The target is a B box-type domain-containing protein from Thermoprotei, and the sequence here may be just one domain of it. Its binding site spans helix, strand and loop, mixing hydrophobic side chains with charged ones.

Target sequence: MYCEICGKKIRKVKRCKMCGRIVCESDFDEIKKICKICSLTLCELCEKQLAIGYCQRCEKLVCEDCSVKINAGYLCKNCYAYLER

Starting design, a 76-residue minibinder: NLLSEKEVLRRAKEVAKELIRILRKKVAEERKKGAPPLSPSEIAEMTIRYGFLGYRWLRQGMSVREVLDALRQMIQ

Predicted complex (target, then binder):
Amino acid sequence: MYCEICGKKIRKVKRCKMCGRIVCESDFDEIKKICKICSLTLCELCEKQLAIGYCQRCEKLVCEDCSVKINAGYLCKNCYAYLER
Amino acid sequence: NLLSEKEVLRRAKEVAKELIRILRKKVAEERKKGAPPLSPSEIAEMTIRYGFLGYRWLRQGMSVREVLDALRQMIQ
Repeated sequence: MYCEICGKKIRKVKRCKMCGRIVCESDFDEIKKICKICSLTLCELCEKQLAIGYCQRCEKLVCEDCSVKINAGYLCKNCYAYLER
Repeated sequence: NLLSEKEVLRRAKEVAKELIRILRKKVAEERKKGAPPLSPSEIAEMTIRYGFLGYRWLRQGMSVREVLDALRQMIQ
């Protein structure tokens, strides 16, 4: 089997729980049980779901549950609450 | 010019953030032309797909700028 990130043949297979891709140990986050690409693209508010966008105010990566859709894109729930005051 | 694993990952996150911005702009442009909207899961899938390629290029020694320029050309 070959790592889908680095392309090298792997002896100990790791499967990402989030995207399902096969990666080597060096490209796998053992704590989160996901590949390093998924780990880099997690929502910066909850760290449990992949980001679908970024907050127009603070630029944090946000998932669907941590964001509010606005005309021009998204606000994270923290920035949305701040602006509603 | 040997980069540590931590520096490569930091640059990979920078690429991923800009990649999402590029994809959101492209989706908005295609919607003005009448294309149907992409679902949140479709945007996440595209981000992962292009993110894998960008990370590989960074590990091969490409700069953040070079990676982003190549990704912009592929997405057009």

The binder's first helix runs past target K36, E44, Y54 and L61, while its second covers target I5, R21, I37 and L50. All structures and binding effects described here come from computation, not from measurement. Each variant is compared with its parent, the best design up to that point.

## Variant 1: I43P and R56D

In helix 2, binder I43 grazes target I52, and binder R56 hydrogen-bonds to the backbone of target E4 and I5. How do I43P and R56D affect the bound state?

Prediction: It is destabilised, and no reliable bound arrangement emerges. Proline may distort the helix, and aspartate may repel target E4, but the two effects cannot be separated.

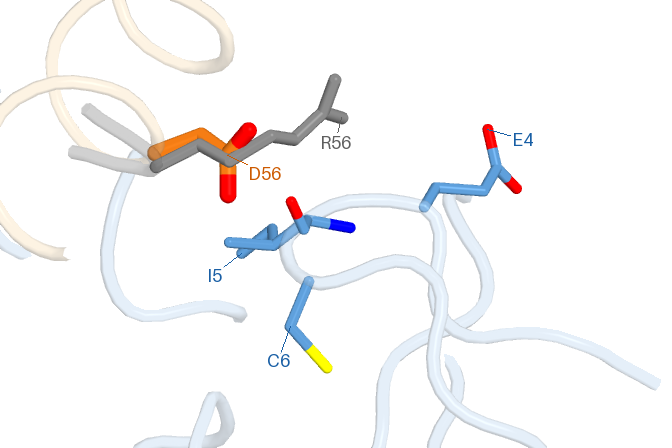
R56D beside target E4, I5 and C6, with the old side chain gray, the new one orange and target residues blue. Only one of the repeated predictions is pictured each time, with dashes for its possible hydrogen bonds; only those that persist from model to model count as bonds in the text.

## Variant 2: R24F and E45D

Binder R24, in helix 1, rests against target Y74, and binder E45, in helix 2, forms a salt bridge with target R21. How does a variant with R24F and E45D compare with the parent in affinity?

Prediction: It closely matches the parent, which is retained. F24 lies against target A51, I52, G53 and L61, and D45 keeps the salt bridge. Losses elsewhere, including the bridge from binder E5 to target K36, may offset the new packing.

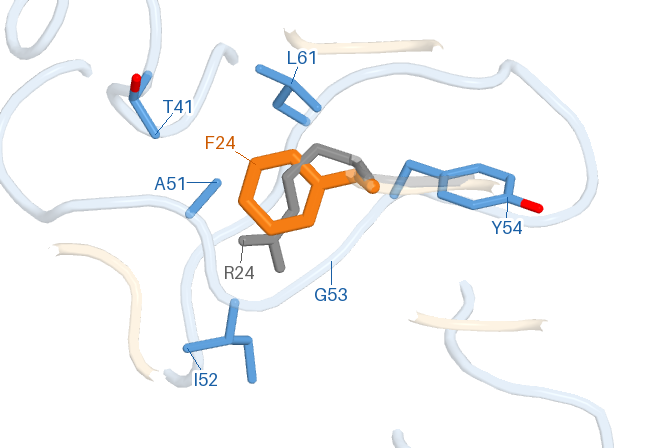
R24F, with the old binder laid onto the new pose, near target A51, I52, G53 and L61.

## Variant 3: R56I

Binder R56 donates hydrogen bonds to the target loop at E4 and I5. Would R56I alone be expected to raise or lower binding?

Prediction: Lower it, most likely. The binder cannot be placed with confidence. Isoleucine's side chain cannot hydrogen-bond, so it probably suits this polar backbone poorly.

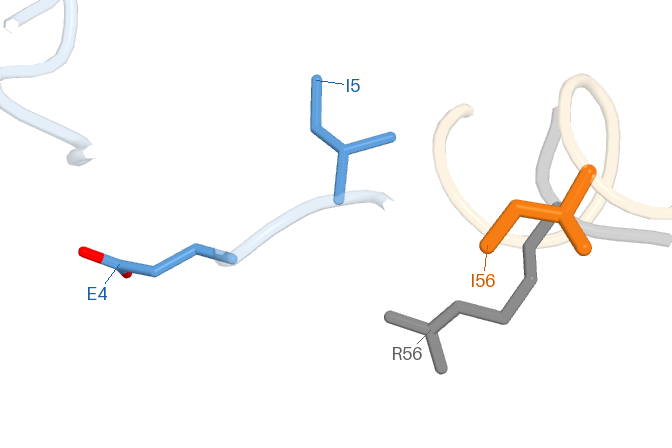
R56I beside target E4 and I5.

## Variant 4: R56N

The same arginine, reaching the backbone of target E4 and I5, now gives way to a short amide. What does R56N do to the bound state?

Prediction: It stabilises it, and this variant becomes the parent. N56 only brushes target I5 and C6, so the contacts do not explain the gain. A compact, neutral, polar residue may simply be easier to accommodate beside this loop.

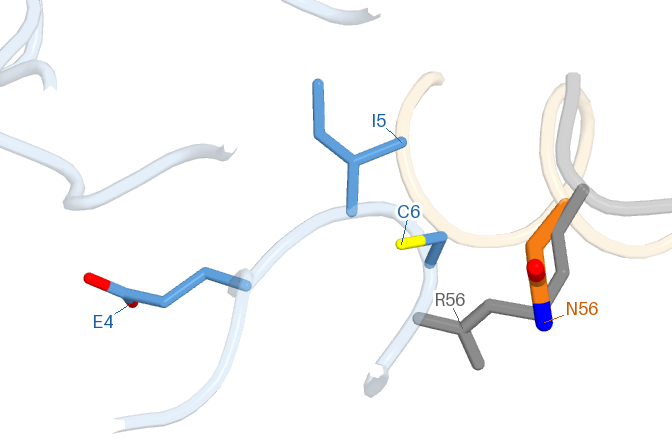
R56N beside target E4, I5 and C6.

## Variant 5: E5P and I48P

Binder E5, early in helix 1, pairs with target K36. Binder I48, in helix 2, nestles among target I37, C38, T41 and L50. With E5P and I48P, how does affinity compare with the parent's?

Prediction: It falls short. P5 has no steady target contact, and P48 retains only target C38 and L50. Some packing appears elsewhere, but binder E45 loses its salt bridge. Either proline could disturb its helix, since proline lacks a backbone hydrogen-bond donor.

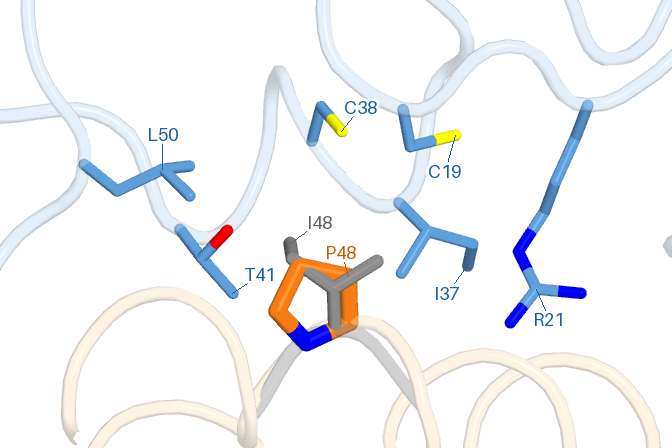
I48P among target I37, C38, T41 and L50.

## Variant 6: A12L and E45Q

Binder A12, in helix 1, lightly touches target L40, while binder E45 pairs with target R21. Should A12L with E45Q strengthen or weaken binding?

Prediction: Weaken it greatly, with no dependable model of the complex. Leucine may crowd target L40, and glutamine gives up the charge that complements target R21. Either or both could be responsible.

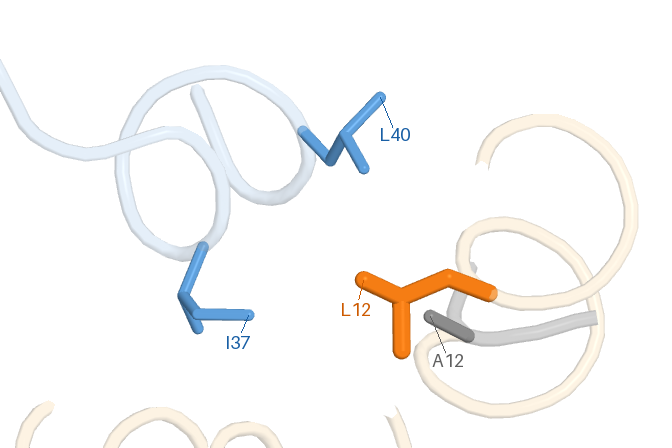
A12L near target I37 and L40.

## Variant 7: R21F

The binder's own R21, in helix 1, lies against target Y54 and hydrogen-bonds to it. How would you characterise the impact of R21F on the bound state?

Prediction: It is strongly destabilised, and the binder's placement becomes uncertain. Phenylalanine offers packing surface but neither charge nor a hydrogen-bond donor, which suggests that this position needs a polar tip on a flexible chain.

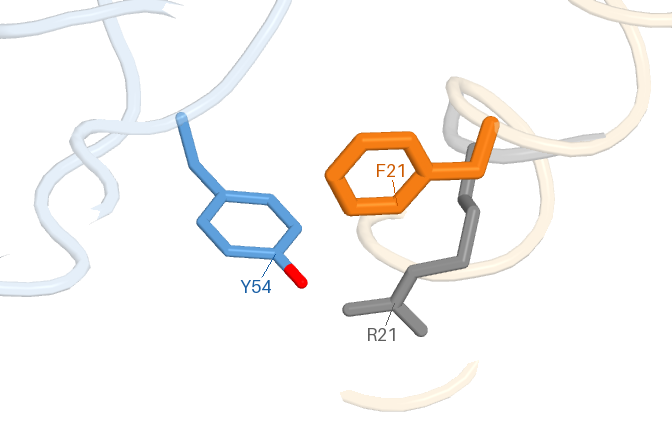
R21F beside target Y54.

## Variant 8: L9W and N56F

Binder L9, in helix 1, leans on target K36, and binder N56 skims target I5 and C6. How does a variant with L9W and N56F rank against the parent in affinity?

Prediction: It ranks far below, without a convincing bound structure. Tryptophan may be too bulky beside target K36, and phenylalanine may suit the polar loop backbone poorly, but neither is tested alone.

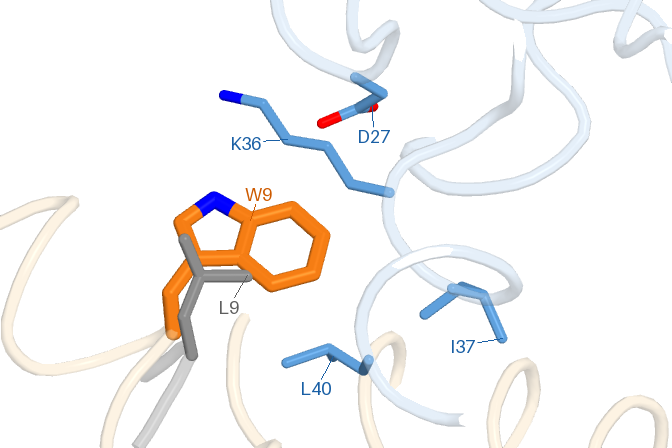
L9W near target D27, K36, I37 and L40.

## Variant 9: G51D

Binder G51, in helix 2, makes only glancing contact with target I37. Is G51D likely to raise or lower binding?

Prediction: Lower it. D51 gains a hydrogen bond to target T41, and helix 1 gains contacts with target L40, but binder I48 loses target C38. The cost of partly burying a charge beside target I37 plausibly outweighs these gains.

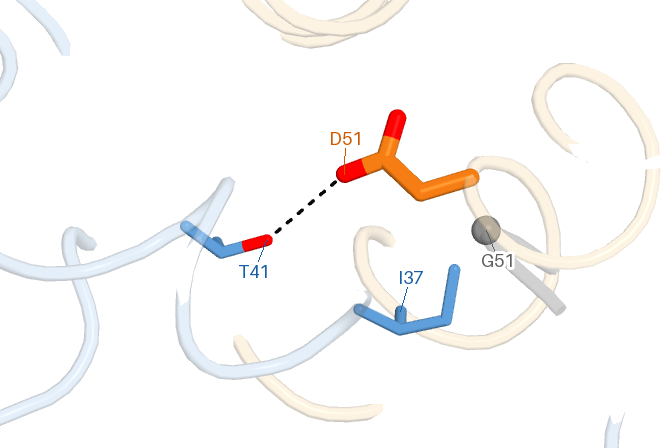
G51D beside target I37 and T41.

## Variant 10: K17R and Y55L

Binder K17, in helix 1, hydrogen-bonds to the backbone of target E59 and contacts target L61. Binder Y55, in helix 2, covers target I5 and I37. How do K17R and Y55L affect the bound state?

Prediction: It is greatly stabilised, and both substitutions pass into the new parent. R17 keeps the lysine's contacts and adds a salt bridge with target E44, while L55 retains only target I37. Arginine's broad charged head may reach both polar partners at once, though the smaller leucine could also contribute.

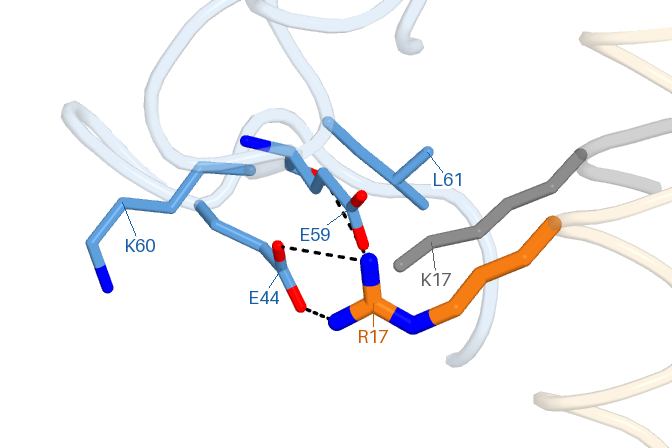
K17R near target E44, E59, K60 and L61.

## Variant 11: R21K

In this parent, binder R21 rests on target Y54 and forms a salt bridge with target E59. How does the R21K variant compare in affinity?

Prediction: It is about level, and the parent stays. Lysine preserves both interactions, suggesting that a long, positively charged side chain is enough here.

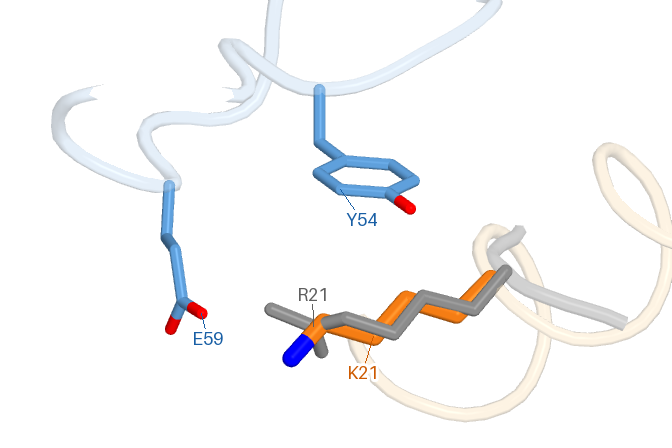
R21K beside target Y54 and E59.

## Variant 12: R24F and A44Y

Binder R24 now lies along target G53, Y54 and Y74, and binder A44, in helix 2, meets target L50. Would R24F with A44Y raise or lower binding?

Prediction: Lower it sharply. F24 contacts target I52 and G53 but neither tyrosine. Y44 keeps target L50 and reaches target M18 and C19, hydrogen-bonding to their backbone. The earlier tolerance of R24F casts suspicion on the bulk of Y44, but that variant has a different parent and companion substitution.

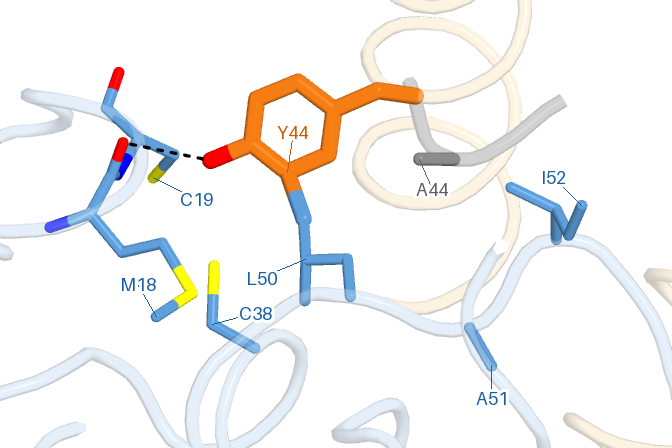
A44Y near target M18, C19 and L50.

## Variant 13: I48Y

Binder I48 is surrounded by target R21, I37, C38, T41 and L50. What is the impact of I48Y on the bound state?

Prediction: It is severely destabilised, leaving no trustworthy docked arrangement. A pocket that fits isoleucine probably lacks room for a large ring with a hydroxyl group.

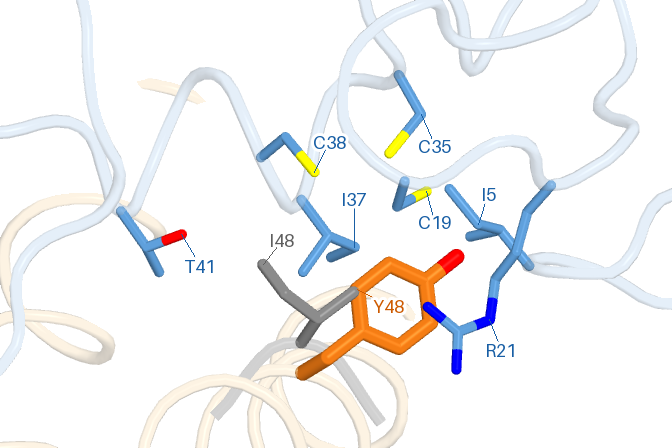
I48Y among target R21, I37, C38 and T41.

## Variant 14: L9P and G51E

Binder L9 sits against target K36, and binder G51 just reaches target I37. How does a variant with L9P and G51E compare with the parent in affinity?

Prediction: It falls far short, and its binding geometry is unresolved. Proline may kink helix 1, while glutamate may force bulk and charge against a hydrophobic surface.

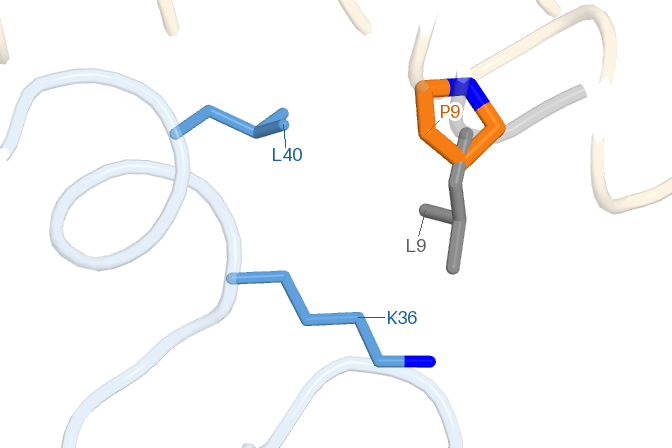
L9P near target K36 and L40.

## Variant 15: L9Y and E45K

Binder L9 contacts target K36, and binder E45 balances the charge of target R21. Should L9Y with E45K increase or decrease binding?

Prediction: Decrease it greatly, with no reliable complex to inspect. Lysine would turn an attraction into a repulsion, and tyrosine may crowd target K36. Their separate shares are unknown.

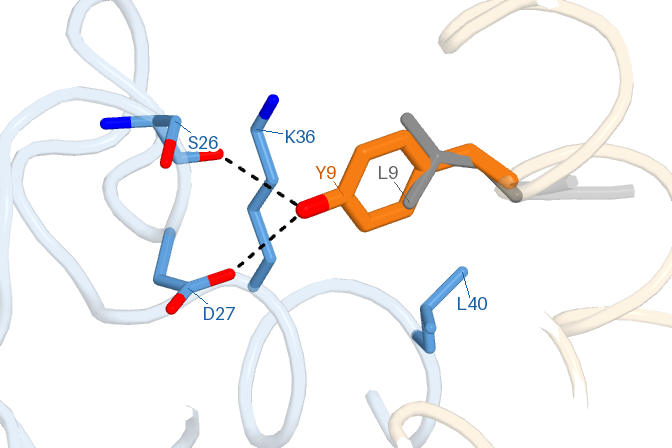
L9Y near target S26, D27, K36 and L40.

## Variant 16: I43F and F52I

In helix 2, binder I43 touches target I52, and binder F52 spans target I5, R21, C35 and I37. What do I43F and F52I do to the bound state?

Prediction: They stabilise it greatly, and both are kept. F43 still meets target I52, while the binder's new I52 retains target I5, R21 and I37. Binder R24 also gains a hydrogen bond to the backbone of target I52. Redistributing hydrophobic bulk may seat the helix better, although neither substitution can be credited alone.

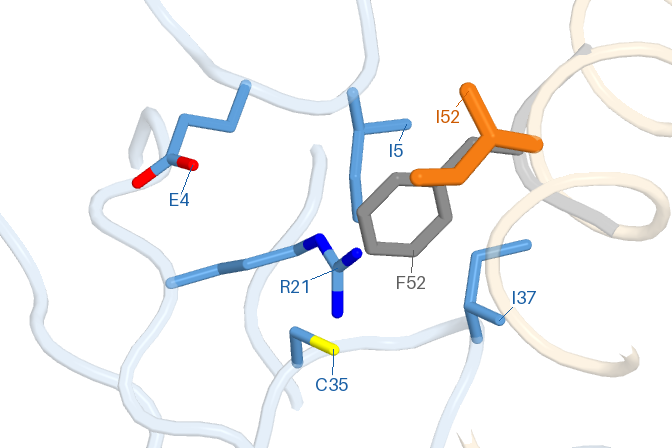
F52I among target I5, R21, C35 and I37.

## The resulting design

Variant 16 is the best overall, carrying K17R, I43F, F52I, Y55L and R56N. It is predicted to bind far better than the starting design, through a confidently modelled interface.

Final sequence: NLLSEKEVLRRAKEVARELIRILRKKVAEERKKGAPPLSPSEFAEMTIRYGILGLNWLRQGMSVREVLDALRQMIQ

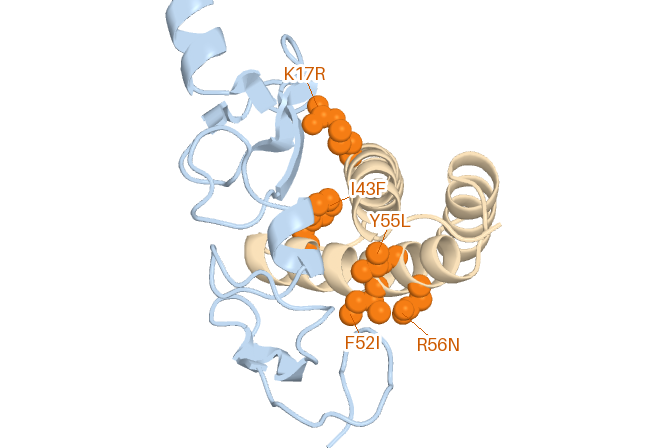
The whole final complex, with the target pale blue, the binder pale orange and side chains that differ from the start as orange spheres.

## What this target wants

Along binder helix 2, the predictions favor a closely fitted hydrophobic face. Aliphatic residues at 48, 52 and 55 gather around target I37, alanine at 44 meets target L50, and phenylalanine at 43 meets target I52. The choices at 43, 44, 52 and 55 rest on paired substitutions. Glycine is preferred to aspartate at 51, and asparagine fares best of the residues tried at 56. An acid at 45 appears to suit target R21.

Along helix 1, they favor long, positively charged side chains: arginine at 17 for target E44, and arginine or lysine at 21 for target Y54 and E59.

Single substitutions argue against phenylalanine at binder position 21, tyrosine at 48, aspartate at 51 and isoleucine at 56. Paired ones warn, less firmly, against proline in either helix, extra bulk at 9, 12 or 44, and losing the negative charge at 45.